A binder for this site on a stress-response A/B barrel domain-containing protein has to satisfy two kinds of chemistry at once. Leucine, isoleucine and phenylalanine side chains lie among glutamines and acidic residues, so covering the nonpolar surface also means finding partners for the polar groups beside it.

The target sequence is: MIFHSVFLQFKSNVSLEQQDHFFSEAKKLAQIPGVQSFQCLQEISPKNPFEFGLIMQFETNTLYQAYTNHPDHIHFVENIWIPSVANFQEIDYTVI

The starting binder is a nanobody, numbered sequentially along its chain: AVQLQASGGGFVQPGGSLRLSCAASGFEGVMRGMGWFRQAPGKEREFVSYILSIAGDAYYEDSVKGRFTISRDNSKNTVYLQMNSLRAEDTATYYCAAAERGKRNYRSENEAYWGQGTQVTVSS

Predicted complex (target, then binder):
Amino acid sequence: MIFHSVFLQFKSNVSLEQQDHFFSEAKKLAQIPGVQSFQCLQEISPKNPFEFGLIMQFETNTLYQAYTNHPDHIHFVENIWIPSVANFQEIDYTVI
Amino acid sequence: AVQLQASGGGFVQPGGSLRLSCAASGFEGVMRGMGWFRQAPGKEREFVSYILSIAGDAYYEDSVKGRFTISRDNSKNTVYLQMNSLRAEDTATYYCAAAERGKRNYRSENEAYWGQGTQVTVSS
């Protein structure tokens, strides 16, 4: 099981309404085959600079690679993510 | 600069309703959430309600649960407090407050921006 996590900060010019739209679009990624347990997250304890997270799981690396190359994922990255996100940290986990 | 404008206070009889509004300006997508505190004469300011700006989770003081409902409209940078079944004990000055992202948690007043108060008076 692969745990794919991305933590992000928005650009300073991205309004709260645009942030609502960003997560509305991000939730569509849950429909890509192989995506499990998709969640959008807001930080509630100020321990780091990343205010939001996207988390999901894949059973196999093959499913993860199919997600990365999926047209819906590419569309999200190009039209939603890149215009909106200032900084991010991507971390992939597996269970110990 | 962050500015908070509270409105909607007034005089109402017990059992009545009021809707408070708090409009924020000067936030450029850095607001974690907004909420309401109240202060009766001779008493300390107390937490009433709070809503996260994006997740939308709402929190309430026990004495107002089921009677008050907080909501948000991010297109207007505004939160609302619908106050139903009002009681004499709800009489207070109501202050809206906003927390920046990367600041203290939503239940602490220590690092919040504060608006002007709006008076709510519940009396027969």

All structures and binding changes here come from a model's prediction of each variant's interface, not from measurement.

At the start, binder CDR1 hydrogen-bonds to target Q19, Q42 and E43, while CDR2 rests against a helix and neighbouring strands. Binder R101 in CDR3 and R72 in the framework pair with target E51 and D20, respectively. Each design is made from, and compared with, the parent sequence, meaning the best one so far.

According to the structural model, I54→T greatly decreases binding. In the parent, this CDR2 isoleucine nestles against target Q19, F23 and F52, and its backbone hydrogen-bonds to target Q42. The variant cannot be placed reliably, perhaps because threonine is too small and polar to cover the two aromatic rings.

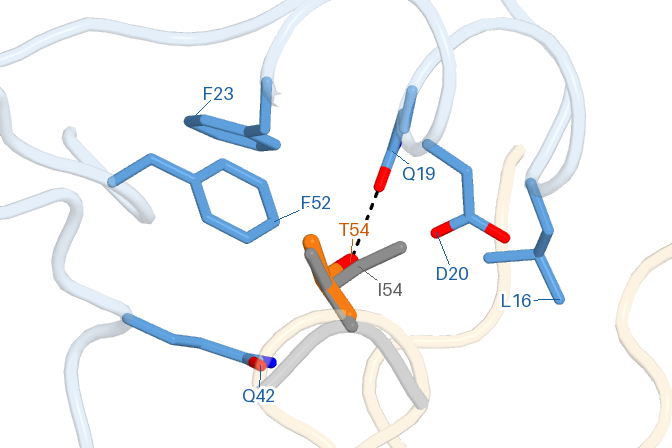
I54→T is shown with the old side chain gray, the new one orange, and target residues including Q19, F23 and F52 blue. Only one of the repeated predictions is pictured each time, with dashes for its possible hydrogen bonds; some don't hold up in repeat predictions, and the text doesn't count them.

With R32→W, the binder's predicted hold is essentially unchanged. This CDR1 arginine makes a salt bridge to target E43 and a hydrogen bond to its backbone. Tryptophan instead lies along target Q42, E43 and I44, keeping the backbone bond to Q42, while binder R101 loses its hydrogen bond to target Q19. The added packing may offset the lost polar contacts.

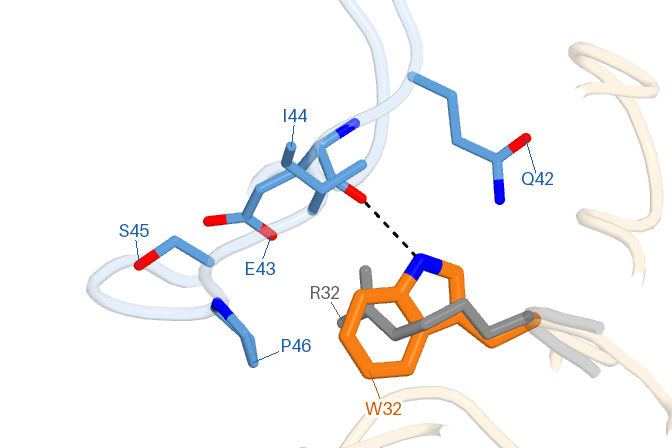
R32→W is shown with target Q42, E43 and I44.

When M31→G/I54→L is introduced into the parent sequence, predicted binding is weakened. Binder M31 in CDR1 only grazes target L16, whereas I54 sits on the target's phenylalanines. No dependable pose emerges. Glycine may loosen the loop and leucine may fit poorly, but this design cannot separate the two.

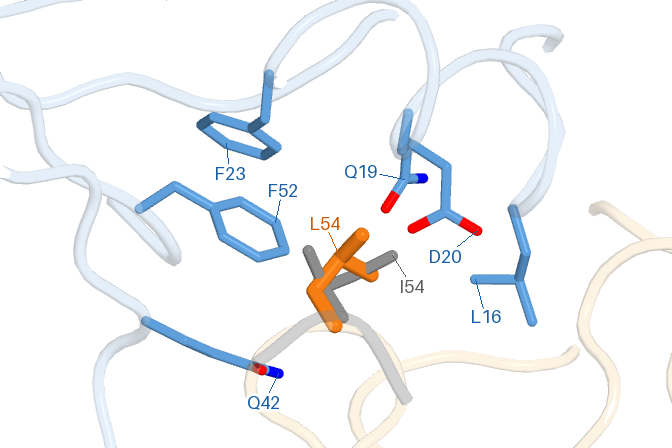
I54→L is shown with target Q19, F23 and F52.

Judged against the parent, the L52→T/I54→Y variant's modelled hold is far looser. The two original CDR2 side chains cover target Q42, Q19, F23 and F52. Shrinking one while enlarging the other plausibly spoils that fit, although the variant's placement is too uncertain to show how.

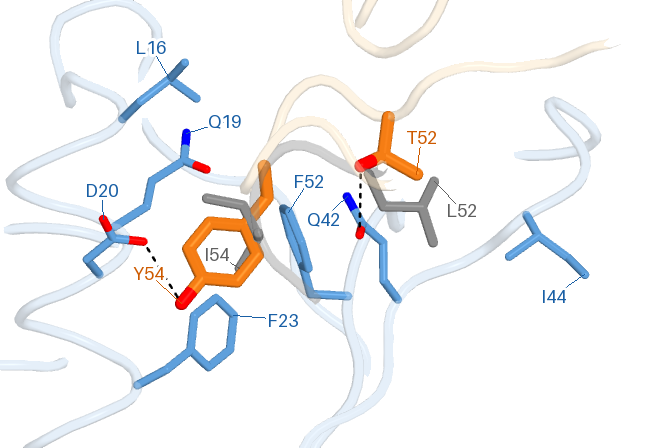
L52→T/I54→Y is shown with target F23, Q42, I44 and F52.

The model predicts that E28→T increases binding. The CDR1 glutamate brushes target S12 and V14, and threonine touches target L16 just as lightly. Removing a charge at the rim may help, but these contacts do not explain the gain. T28 joins the parent sequence.

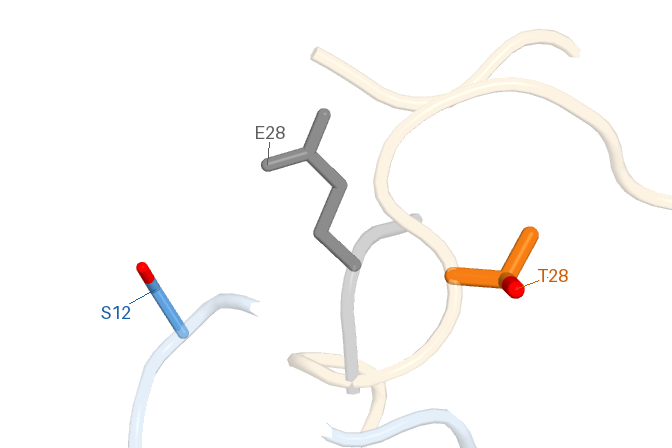
E28→T is shown with target S12.

With G29→N/L52→Y, the computed hold stays about the same. In CDR1, G29's backbone hydrogen bond to target Q19 gives way to an asparagine that bonds to the backbone of target S12 and leans on target S15. Binder Y52 keeps leucine's contact with target Q42 and also reaches target I44. The new contacts bring no net advantage, so neither mutation is kept.

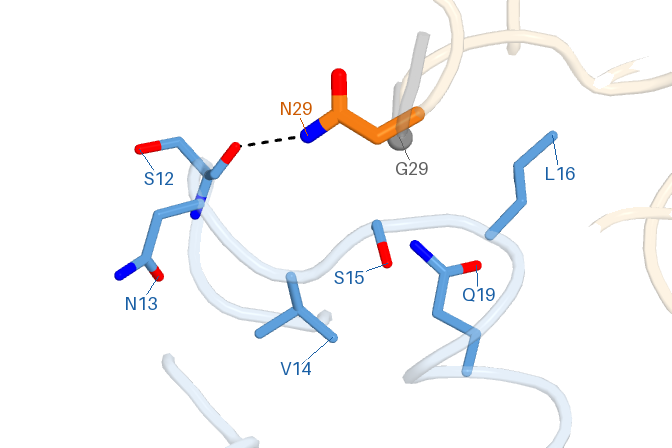
G29→N is shown with target S12, S15 and Q19.

Introducing S53→H leaves predicted binding essentially unchanged. Serine and histidine at this CDR2 position both rest on target L16, suggesting room for a ring but little reward for one.

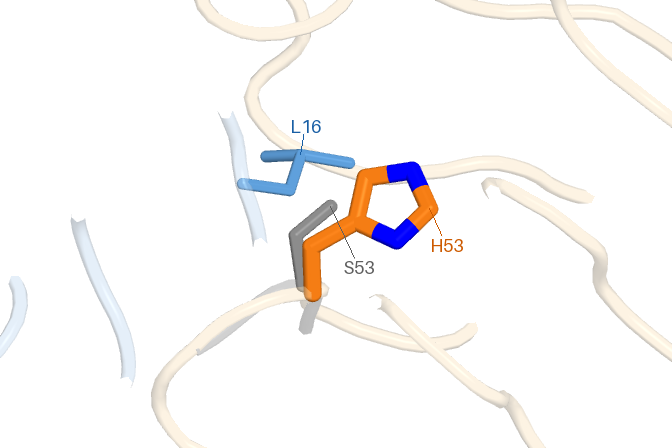
S53→H is shown with target L16.

Compared with the parent, G29→L/N105→I is expected to hold far more loosely. Binder G29 bonds to target Q19 through its backbone, while N105 in CDR3 has no lasting contact. Crowding by leucine is a reasonable suspicion, but with two mutations and no trustworthy pose, the cause stays open.

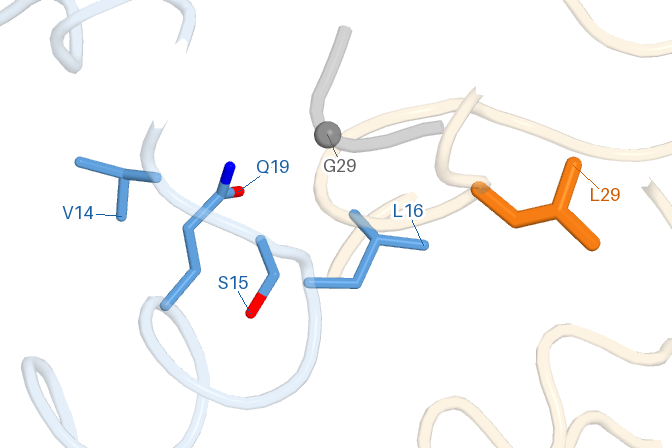
G29→L is laid onto the parent's pose beside target V14, S15, L16 and Q19.

According to the model, G29→V/R101→V sharply decreases binding. Besides altering the same glycine, this design removes an arginine that hydrogen-bonds to target Q19, lies against target E51 and F52, and forms a salt bridge with that glutamate. No convincing complex results, and either valine could be responsible.

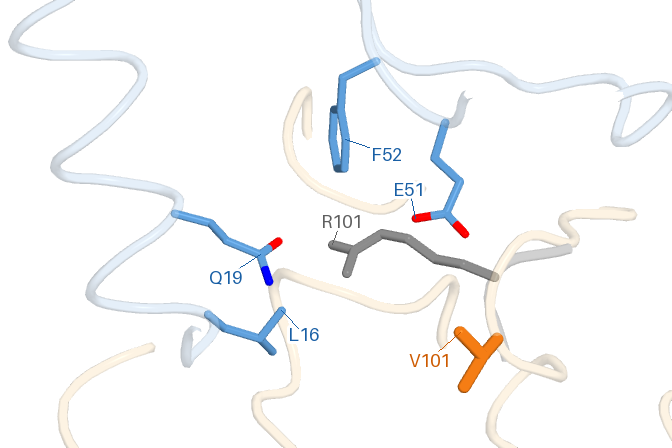
R101→V is laid onto the parent's pose beside target Q19, E51 and F52.

With I54→Y alone, the predicted hold loosens greatly. Isoleucine's packing against target Q19, F23 and F52 gives way to an uncertain pose. Tyrosine is thus disfavored even with binder L52 intact, probably because its long, flat side chain does not fit.

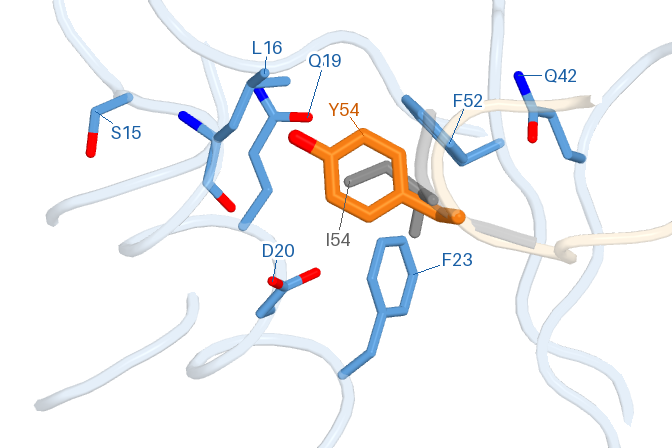
I54→Y is shown with target Q19, D20, F23 and F52.

When I54→L enters the parent by itself, modelled binding is greatly weakened, and the binder has no well-defined placement. Leucine matches isoleucine in size and nonpolar character but branches one carbon farther out. The surface formed by target Q19, F23 and F52 therefore appears to select for shape.

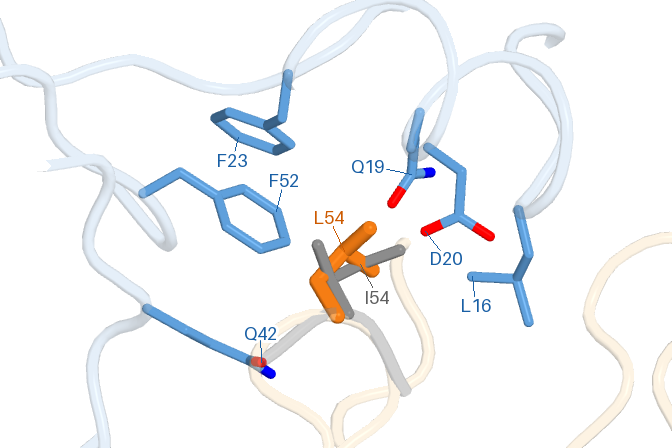
I54→L is shown with target L16, Q19, F23 and F52.

Judged against the parent, the R101→V variant's predicted hold is neither firmer nor looser. Valine still touches target E51 but gives up the salt bridge and the contacts with target Q19 and F52. Exposed salt bridges often earn little, since water competes for both charges. This tolerance points to G29→V, alone or in combination, as the problem in G29→V/R101→V.

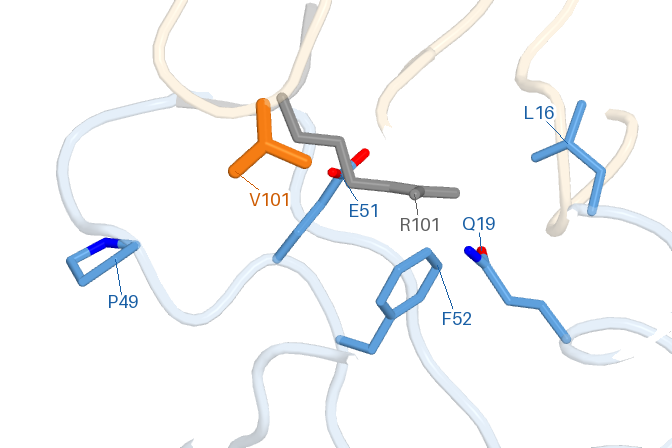
R101→V is shown with target Q19, E51 and F52.

In the model, K103→M greatly increases binding. The CDR3 lysine skims target P46, and methionine only skims target I44. Larger changes appear at binder R32, which gains a hydrogen bond to target Q19, along with packing and a salt bridge to target E51. Removing a charge from this basic stretch of CDR3 may let the loops settle differently, making the benefit indirect. M103 is carried forward.

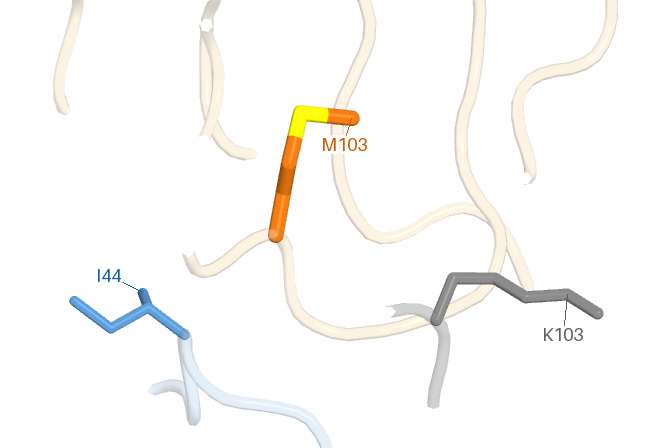
K103→M is shown near target I44, with the old binder laid onto the new pose.

With L52→P/I54→R, the computed hold loosens drastically. Binder L52 now rests on target I44, and I54 still meets target Q19, F23 and F52. The variant finds no reliable pose. Proline could distort the CDR2 backbone, and arginine would bring a long, charged side chain to a largely nonpolar patch.

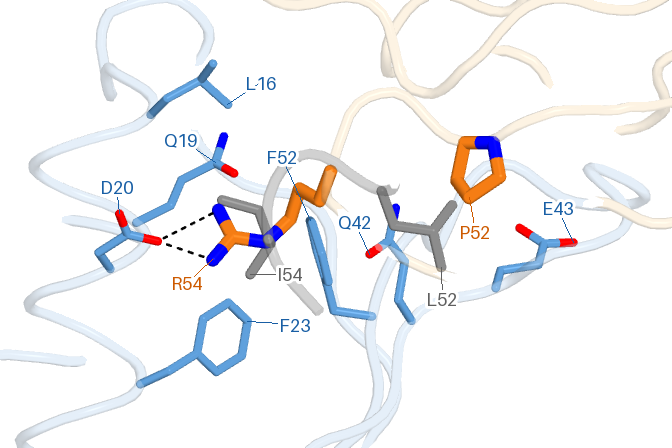
L52→P/I54→R is shown with target Q19, F23, Q42 and F52.

When D57→L is introduced, predicted binding is left about the same. Neither residue at this CDR2 position engages the target consistently. Binder L52 loses its packing on target I44, and binder R104 its backbone hydrogen bond to that residue, at no evident net cost. The parent keeps D57.

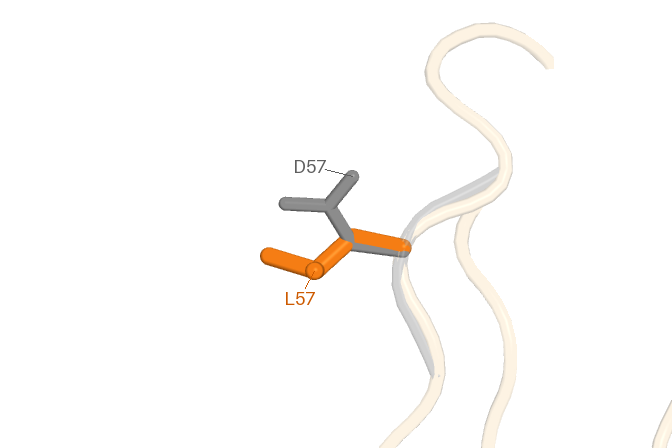
D57→L is shown with no target residue close enough to draw.

Set against the parent, the N105→D/E111→Y variant's predicted hold is firmer. Neither CDR3 position makes a persistent target contact before or after, and binder A55 stops packing against target Q42, so the contacts do not account for the gain. Relocating a negative charge might alter the loop's preferred shape. Both mutations are kept, and neither can be credited alone.

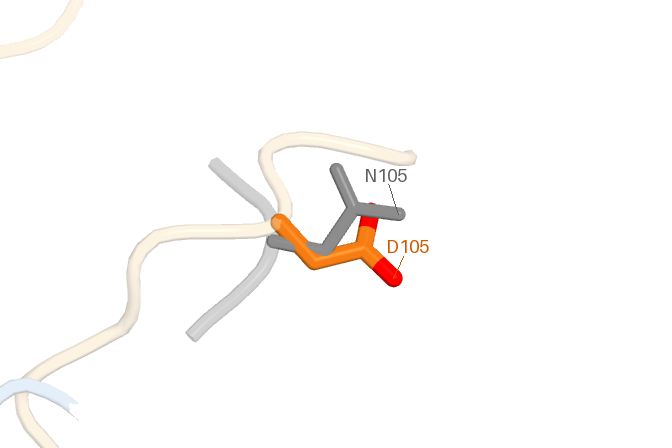
N105→D is shown with no target residue within drawing range.

The best design overall carries E28→T/K103→M/N105→D/E111→Y. It is predicted to bind far better than the start, with a confidently modelled interface.

Its sequence is: AVQLQASGGGFVQPGGSLRLSCAASGFTGVMRGMGWFRQAPGKEREFVSYILSIAGDAYYEDSVKGRFTISRDNSKNTVYLQMNSLRAEDTATYYCAAAERGMRDYRSENYAYWGQGTQVTVSS

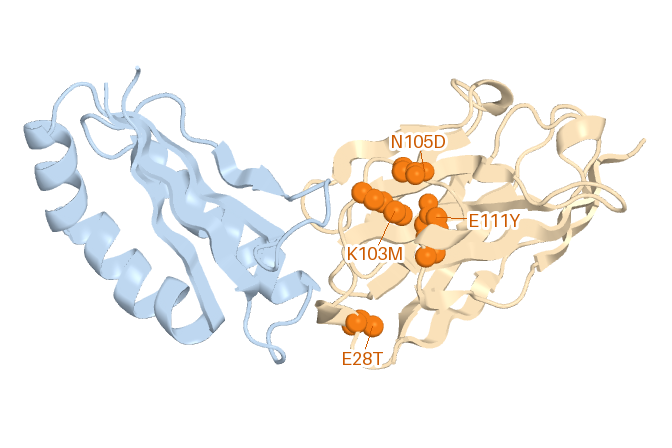
The final complex is shown with the target pale blue, the binder pale orange, and side chains that differ from the start as orange spheres.

For this target, the predictions favor isoleucine at binder position 54 against target Q19, F23 and F52, with backbone hydrogen bonds from binder R32, I54 and A55 to target Q42. Around that core, binder M31, S53 and N74 cover target L16, and binder L52 and R104 meet target I44. Arginines answer the acidic residues: R72 pairs with target D20, R32 with target E51, and R101 with target E43 and E51, although earlier parents tolerate W32 or V101. At the binder's periphery, the predictions prefer uncharged T28 and M103, plus D105 and Y111 together.

They disfavor threonine, tyrosine and even leucine at binder position 54, as well as the P52/R54 pair. Glycine is the safest choice at binder position 29, where paired mutations suggest that asparagine is tolerated but branched nonpolar side chains are best avoided.